# Tuning a minibinder against a thioredoxin family protein

The starting design is a 69-residue minibinder with three helices, each touching a mostly helical surface of the target, a thioredoxin family protein from the Bacteroidota/Chlorobiota group. Every structure and outcome here is a computed prediction, not an experimental result.

Target sequence: MPDFFDEGRPHDGLRYEEYREAWSERLDTPPADDADPEARRLHHYLEYNWDRQAQVHEAYAPSGPLREAVAAIEEPQLWMVLTEPWCGDSAFLLPVIAEAAALSDQVSLRILPRDENLDVMDQYLTDGSRSIPKLVAFSSDGAELFTWGPRPDAAARRFEELTEAYDDKMELIGEFLEHYEAGGWEDADAELAERLQAAVGSSPSVVDE

Starting design: MEETPEELVEEAKRRFSFFGGEVEDDELLESLEKAKKIFLEKFPDLSDEEAAELFNEMEEFVKDLMKNR

Computed backbone of the complex, before any changes:
Amino acid sequence: MPDFFDEGRPHDGLRYEEYREAWSERLDTPPADDADPEARRLHHYLEYNWDRQAQVHEAYAPSGPLREAVAAIEEPQLWMVLTEPWCGDSAFLLPVIAEAAALSDQVSLRILPRDENLDVMDQYLTDGSRSIPKLVAFSSDGAELFTWGPRPDAAARRFEELTEAYDDKMELIGEFLEHYEAGGWEDADAELAERLQAAVGSSPSVVDE
Amino acid sequence: MEETPEELVEEAKRRFSFFGGEVEDDELLESLEKAKKIFLEKFPDLSDEEAAELFNEMEEFVKDLMKNR
Repeated sequence: MPDFFDEGRPHDGLRYEEYREAWSERLDTPPADDADPEARRLHHYLEYNWDRQAQVHEAYAPSGPLREAVAAIEEPQLWMVLTEPWCGDSAFLLPVIAEAAALSDQVSLRILPRDENLDVMDQYLTDGSRSIPKLVAFSSDGAELFTWGPRPDAAARRFEELTEAYDDKMELIGEFLEHYEAGGWEDADAELAERLQAAVGSSPSVVDE
Repeated sequence: MEETPEELVEEAKRRFSFFGGEVEDDELLESLEKAKKIFLEKFPDLSDEEAAELFNEMEEFVKDLMKNR
């Protein structure tokens, strides 16, 4: 059990509705022209990412396998997601996690802003990096059940291929955006189902076979 | 159907906005200059004034994305 778990994290983190409300509020009150340059810069990312997450929510319905895996959850789970609304990957991927969590009253979803929780983020590095979105699922006792992120395997491979194929970052990014826009984020559904099934299947009666 | 000049500017902004701050200012400026060249190649019939207006829109967007303004 991590030390922060007893100290109210992730329990006191943002519910998904609160996360989206705060994001929407920032869009409605754009920074002034003389505001902090970082706030002005991040506002552009928030505008484009809002549209991306909205498109995923409109198109996405959880798969049969994910519905079955979530229905098999018998004990409460707390899903912590480290992320930020300026993260392009998260704009496509967090909606899938949120829709999955909403399928069961056994699942509580809490979002921790990465940059305000670096002590937590540093416990869940990906290849040494503070990569987001990062999902960590806990039992009620704070045992880690599984992790997921920051990208589906196919998206990670696609990005690697594009990095090798393109010198120009604008071309690379355009092709990678097309991967997600064509439905590449759906792989998160399948991978989340796999994580949930593996966590259930690790019970002593199943794993010993 | 070919993209309009306005649609190409929006596509450039869309691409720039995805990186989430992972790009250094020099890389951002280099990508902007490449986008302008592609733009002129695709729309050779634009007047100098029309091109300048569209480039200013891209330049102002990129300026807002820079870490060291």

On the binder's first helix, F18 sits among target residues including F92, I173, F176, L177 and Y180. The second helix forms salt bridges with target D168 and K169, and the third lies against target H44, Y45 and Y48. Each variant is built from and compared with the reference, the best design so far.

## 1. F18Y

How should F18Y rank against the reference in binding the target? Level with it, by prediction, so F18 stays.

Tyrosine keeps much of this first-helix position's hydrophobic surroundings and adds hydrogen bonds to target D89, but loses contact with target R52 and Y180. The gains and losses may cancel.

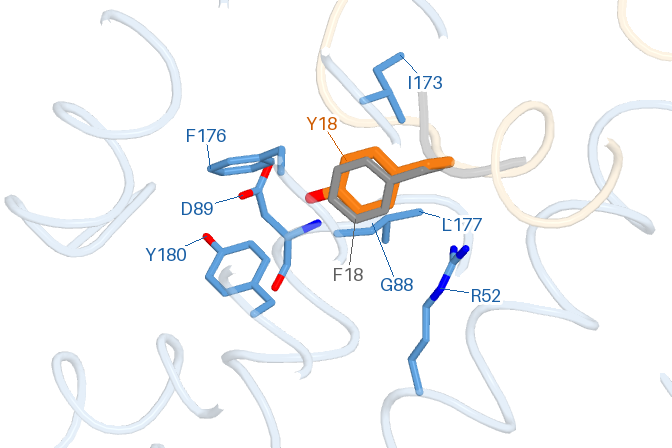
F18Y, with the old side chain gray, the new one orange, and target R52, G88, D89, I173, F176, L177 and Y180 blue. Each close-up shows one of several predicted models, with close polar atoms joined by dashes; the text goes by what most predictions agree on, which may be fewer bonds.

## 2. K63Y

Does K63Y raise, lower or preserve predicted binding? It raises it, and this variant becomes the reference.

Neither lysine nor tyrosine makes lasting contact with the target from this third-helix position, so the contacts do not explain the gain.

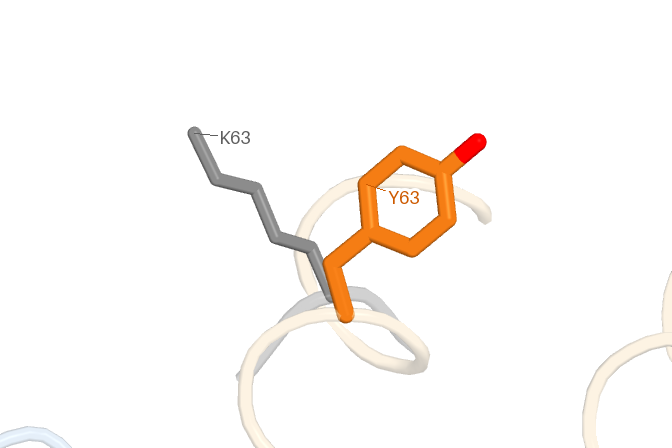
K63Y, with no target residue near enough to draw.

## 3. G21I

Would G21I make a stronger or a weaker candidate? A far weaker one, the prediction says, and it is dropped.

Binder G21, in the loop after the first helix, hydrogen-bonds through its backbone to target Y45. The isoleucine variant cannot be placed reliably on the target. Perhaps a side chain that branches right beside the backbone fits this loop poorly.

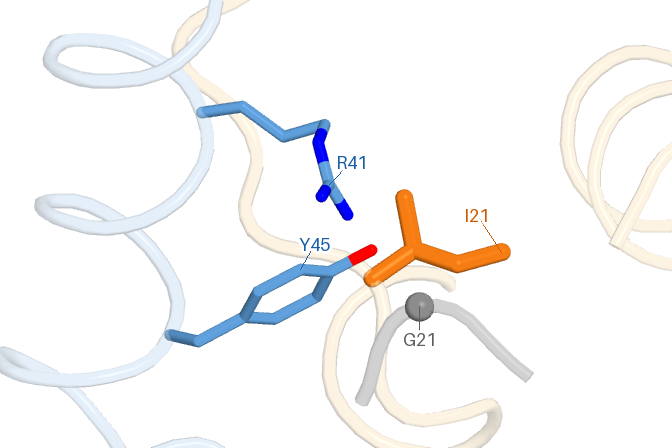
G21I laid onto the earlier design's pose, with target R41 and Y45.

## 4. S17W

Does S17W strengthen or weaken the modelled complex? It weakens it greatly, so S17 stays.

This first-helix serine touches target Y48 and hydrogen-bonds to target R52. Tryptophan also reaches target R41, H44 and Y45, but binder F61 loses target H44 and Y48, and binder R15 no longer rests against target M170. Binder R14 also ends up near the like-charged target R52. The large ring seems to win its contacts at its neighbors' expense.

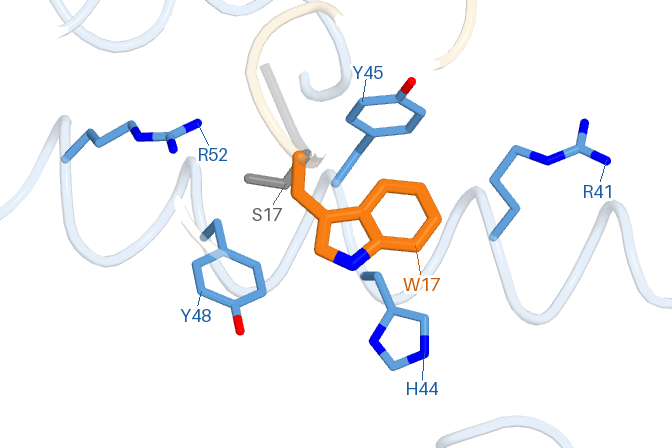
S17W with target R41, H44, Y45, Y48 and R52.

## 5. G21M

Should G21M bind worse or better than the reference? It is predicted to bind far better, and joins K63Y in the new reference.

Where glycine offers a backbone hydrogen bond to target Y45, methionine makes one to target R41 and nestles against R41, L42, Y45 and W86. Binder L65 also gains a backbone hydrogen bond to target R41. A flexible, unbranched side chain plausibly settles onto this patch in a way isoleucine cannot.

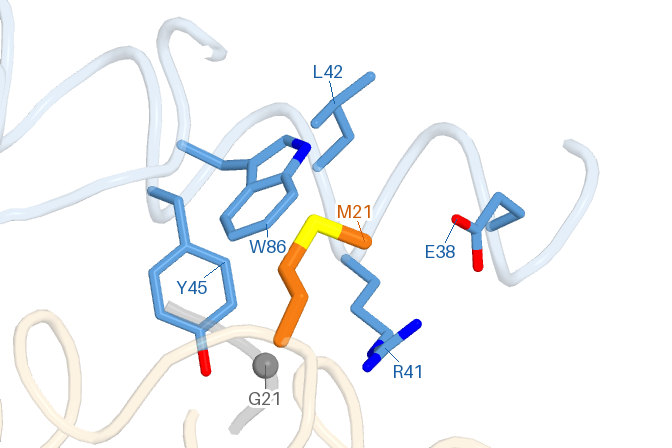
G21M with target E38, R41, L42, Y45 and W86.

## 6. M21F

Does M21F loosen or tighten the binder's grip? It loosens the predicted grip sharply, so M21 stays.

Methionine's fit against target R41, L42, Y45 and W86 gives way to a complex with no dependable arrangement. Together with G21I, this suggests that being hydrophobic is not enough, and that a rigid ring is the wrong shape here.

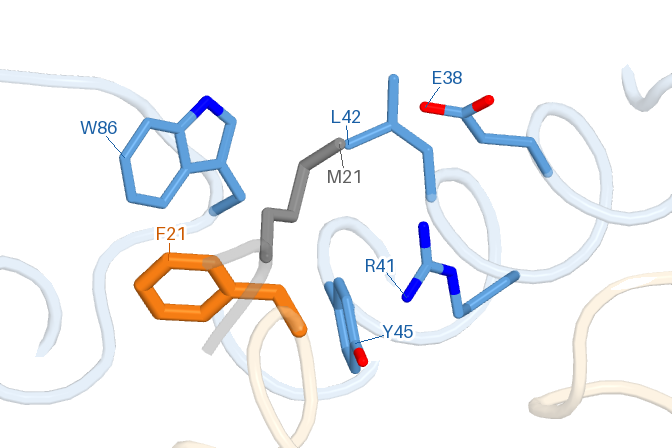
M21F with target E38, R41, L42, Y45 and W86.

## 7. R69A

Where should R69A rank against the reference? Below it in predicted binding, so R69 stays.

The binder's last residue lies near target R40, and removing a like charge might seem helpful. Yet alanine makes no lasting contact, and binder F18 loses touch with target D89. The local contacts do not explain the decline.

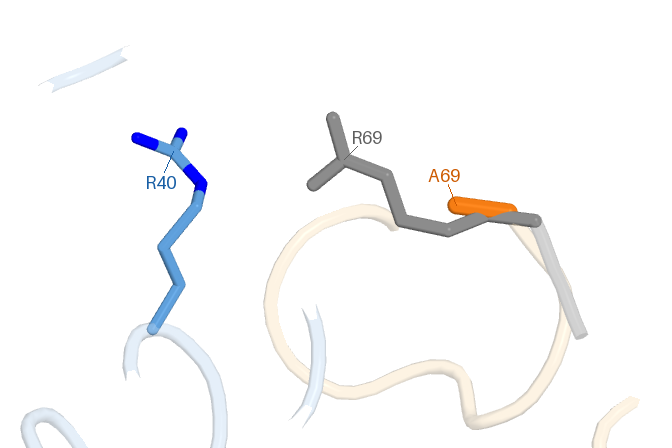
R69A with target R40.

## 8. V23I

Does V23I raise, lower or preserve binding? It is expected to preserve it, and the reference is unchanged.

This loop valine only grazes target Y45 and K169, and isoleucine merely brushes target R41 as well. An extra methyl group probably matters little at such a loose contact.

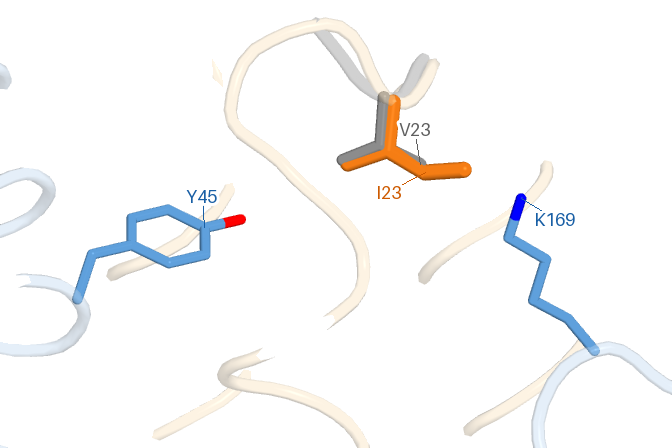
V23I with target Y45 and K169.

## 9. S31A

Would S31A be a stronger or a weaker candidate? Much weaker, as computed, so S31 stays.

Both residues touch target M170 from the second helix. Elsewhere, binder K34 gains a salt bridge to target D168, while binder M21 stops resting against target R41. The serine hydroxyl may help hold the binder's shape, but the contacts do not account for so large a loss.

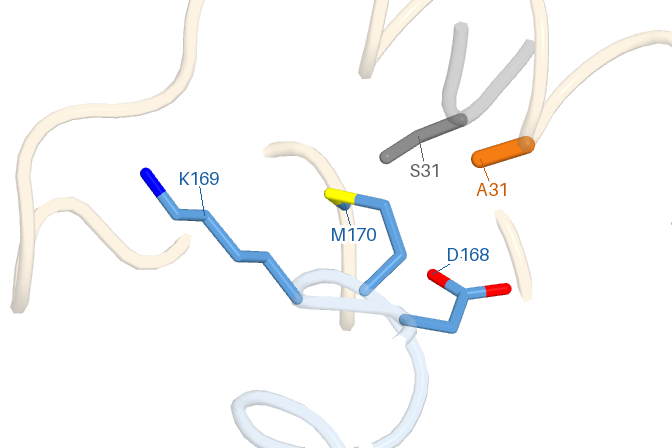
S31A with target D168, K169 and M170.

## 10. E27Y

Does E27Y strengthen or weaken the complex? Neither, by prediction, and it is not carried forward.

The second-helix glutamate forms a salt bridge with target K169, whereas tyrosine leans against that lysine. The new contact may make up for the lost charge pair.

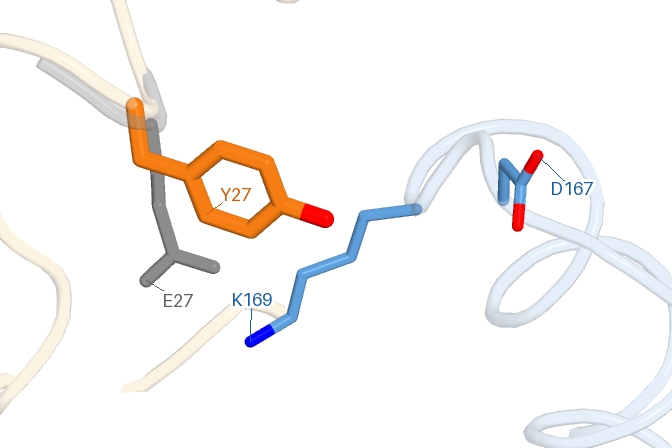
E27Y with target D167 and K169.

## 11. R15Y

Should R15Y bind worse or better than the reference? It is predicted to bind far worse, so R15 stays.

From the first helix, arginine hydrogen-bonds to the backbone of target M170 and lies along M170, I173 and G174. The tyrosine variant yields no trustworthy placement. A ring probably cannot reproduce arginine's flexible reach and hydrogen-bonding tip.

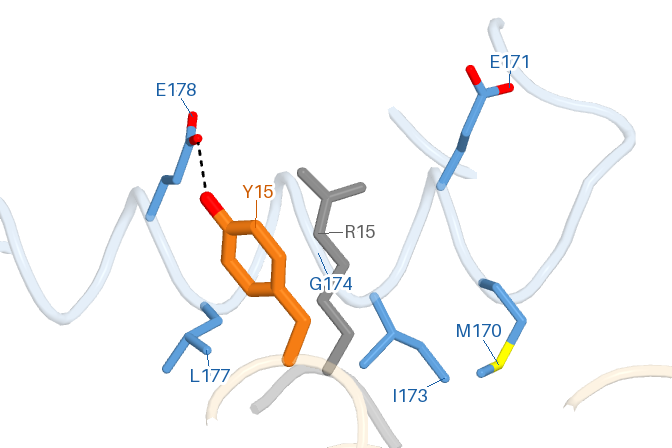
R15Y with target M170, E171, I173, G174, L177 and E178.

## 12. L65S

Does L65S loosen or tighten the grip on the target? It loosens the modelled grip considerably and is dropped.

This third-helix leucine covers target H44 and Y45. Serine still touches Y45 and hydrogen-bonds to it, but loses H44 and the backbone bond to target R41. Binder G20, M21 and E22 also lose polar links to target Y45, R41 and R114, respectively. Leucine's bulk may therefore help seat the loop too.

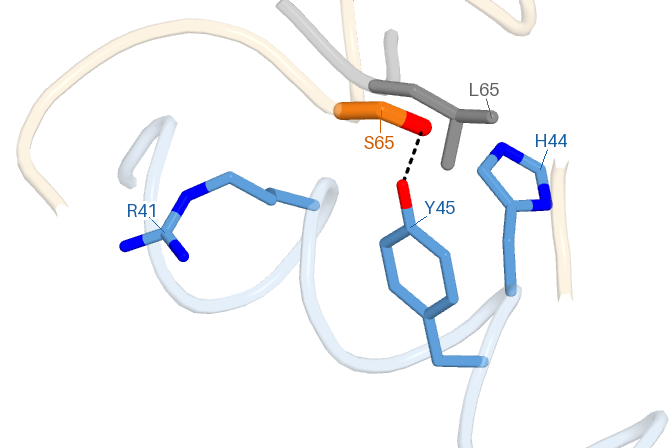
L65S with target R41, H44 and Y45.

## 13. K67Q

How should K67Q rank against the reference? About level in predicted binding, so K67 stays.

Near the binder's end, lysine only skims target R41. Glutamine makes fuller contact and removes a positive charge, apparently to little effect.

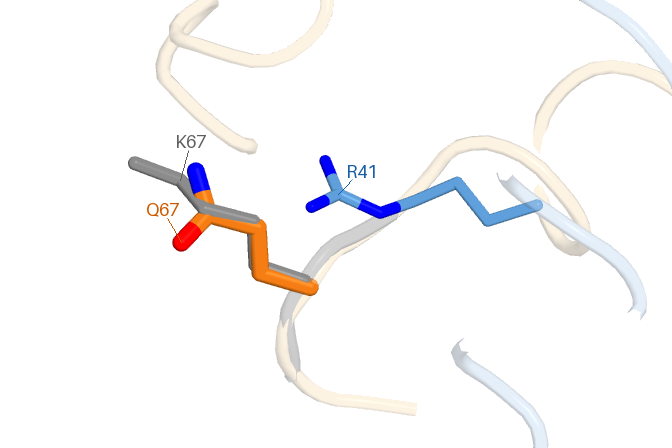
K67Q with target R41.

## 14. E22Q

Does E22Q raise, lower or preserve predicted binding? It lowers it, so E22 stays.

This loop glutamate forms a salt bridge with target R114, while the similarly sized but neutral glutamine finds no stable partner. Binder M21 and L65 also lose their backbone bonds to target R41, and binder F18 loses target D89. The charge likely helps anchor the loop.

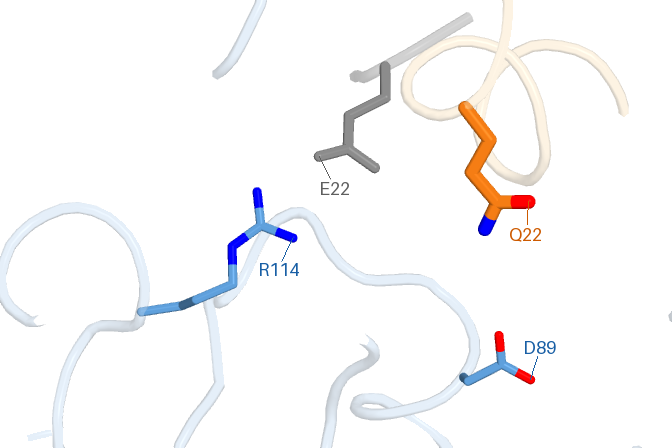
E22Q with target D89 and R114.

## 15. E27Q

Would E27Q be a stronger or a weaker candidate? Neither: its predicted binding is about equivalent, and the reference stands.

Glutamine gives up the salt bridge with target K169 but stays in contact, as tyrosine does. Both variants suggest that this charge is dispensable.

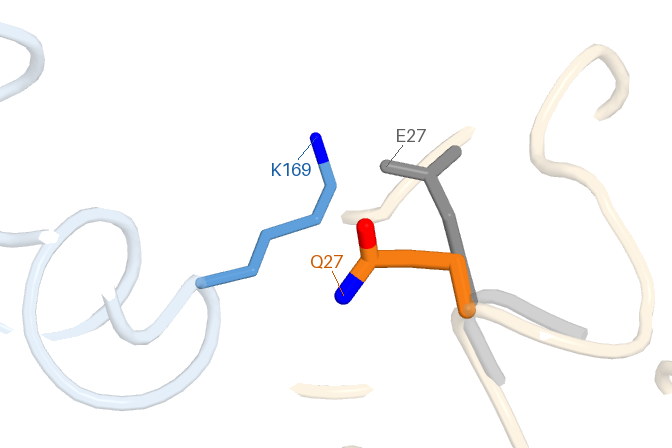
E27Q with target K169.

## The final design and what the target wants

The best design is K63Y/G21M, predicted to bind far better than the start, with a confidently modelled interface.

Final design: MEETPEELVEEAKRRFSFFGMEVEDDELLESLEKAKKIFLEKFPDLSDEEAAELFNEMEEFVYDLMKNR

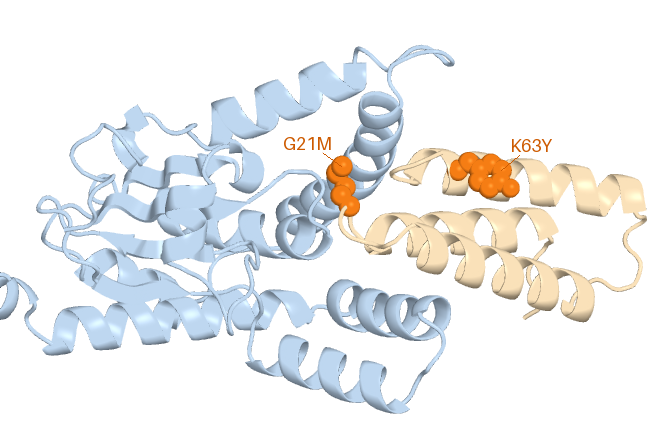
The final complex, with the target pale blue, the binder pale orange, and the K63Y/G21M side chains as orange spheres.

On the binder's first helix, the predictions favor phenylalanine or tyrosine at 18 for the target's hydrophobic pocket, arginine at 15 along target M170, and a small serine at 17. In the loop, they favor flexible methionine at 21 against target L42, Y45 and W86, and a negative charge at 22 facing target R114. Leucine at 65 covers target H44 and Y45. Binder S31, Y63 and R69 are also preferred, for less evident reasons, while positions 23, 27 and 67 tolerate the changes tried.

The predictions argue against isoleucine or phenylalanine at 21, bulky rings at 15 or 17, neutralizing E22, and trimming S31, L65 or R69. They favor side chains that fit their own patch of the target while leaving neighboring contacts intact.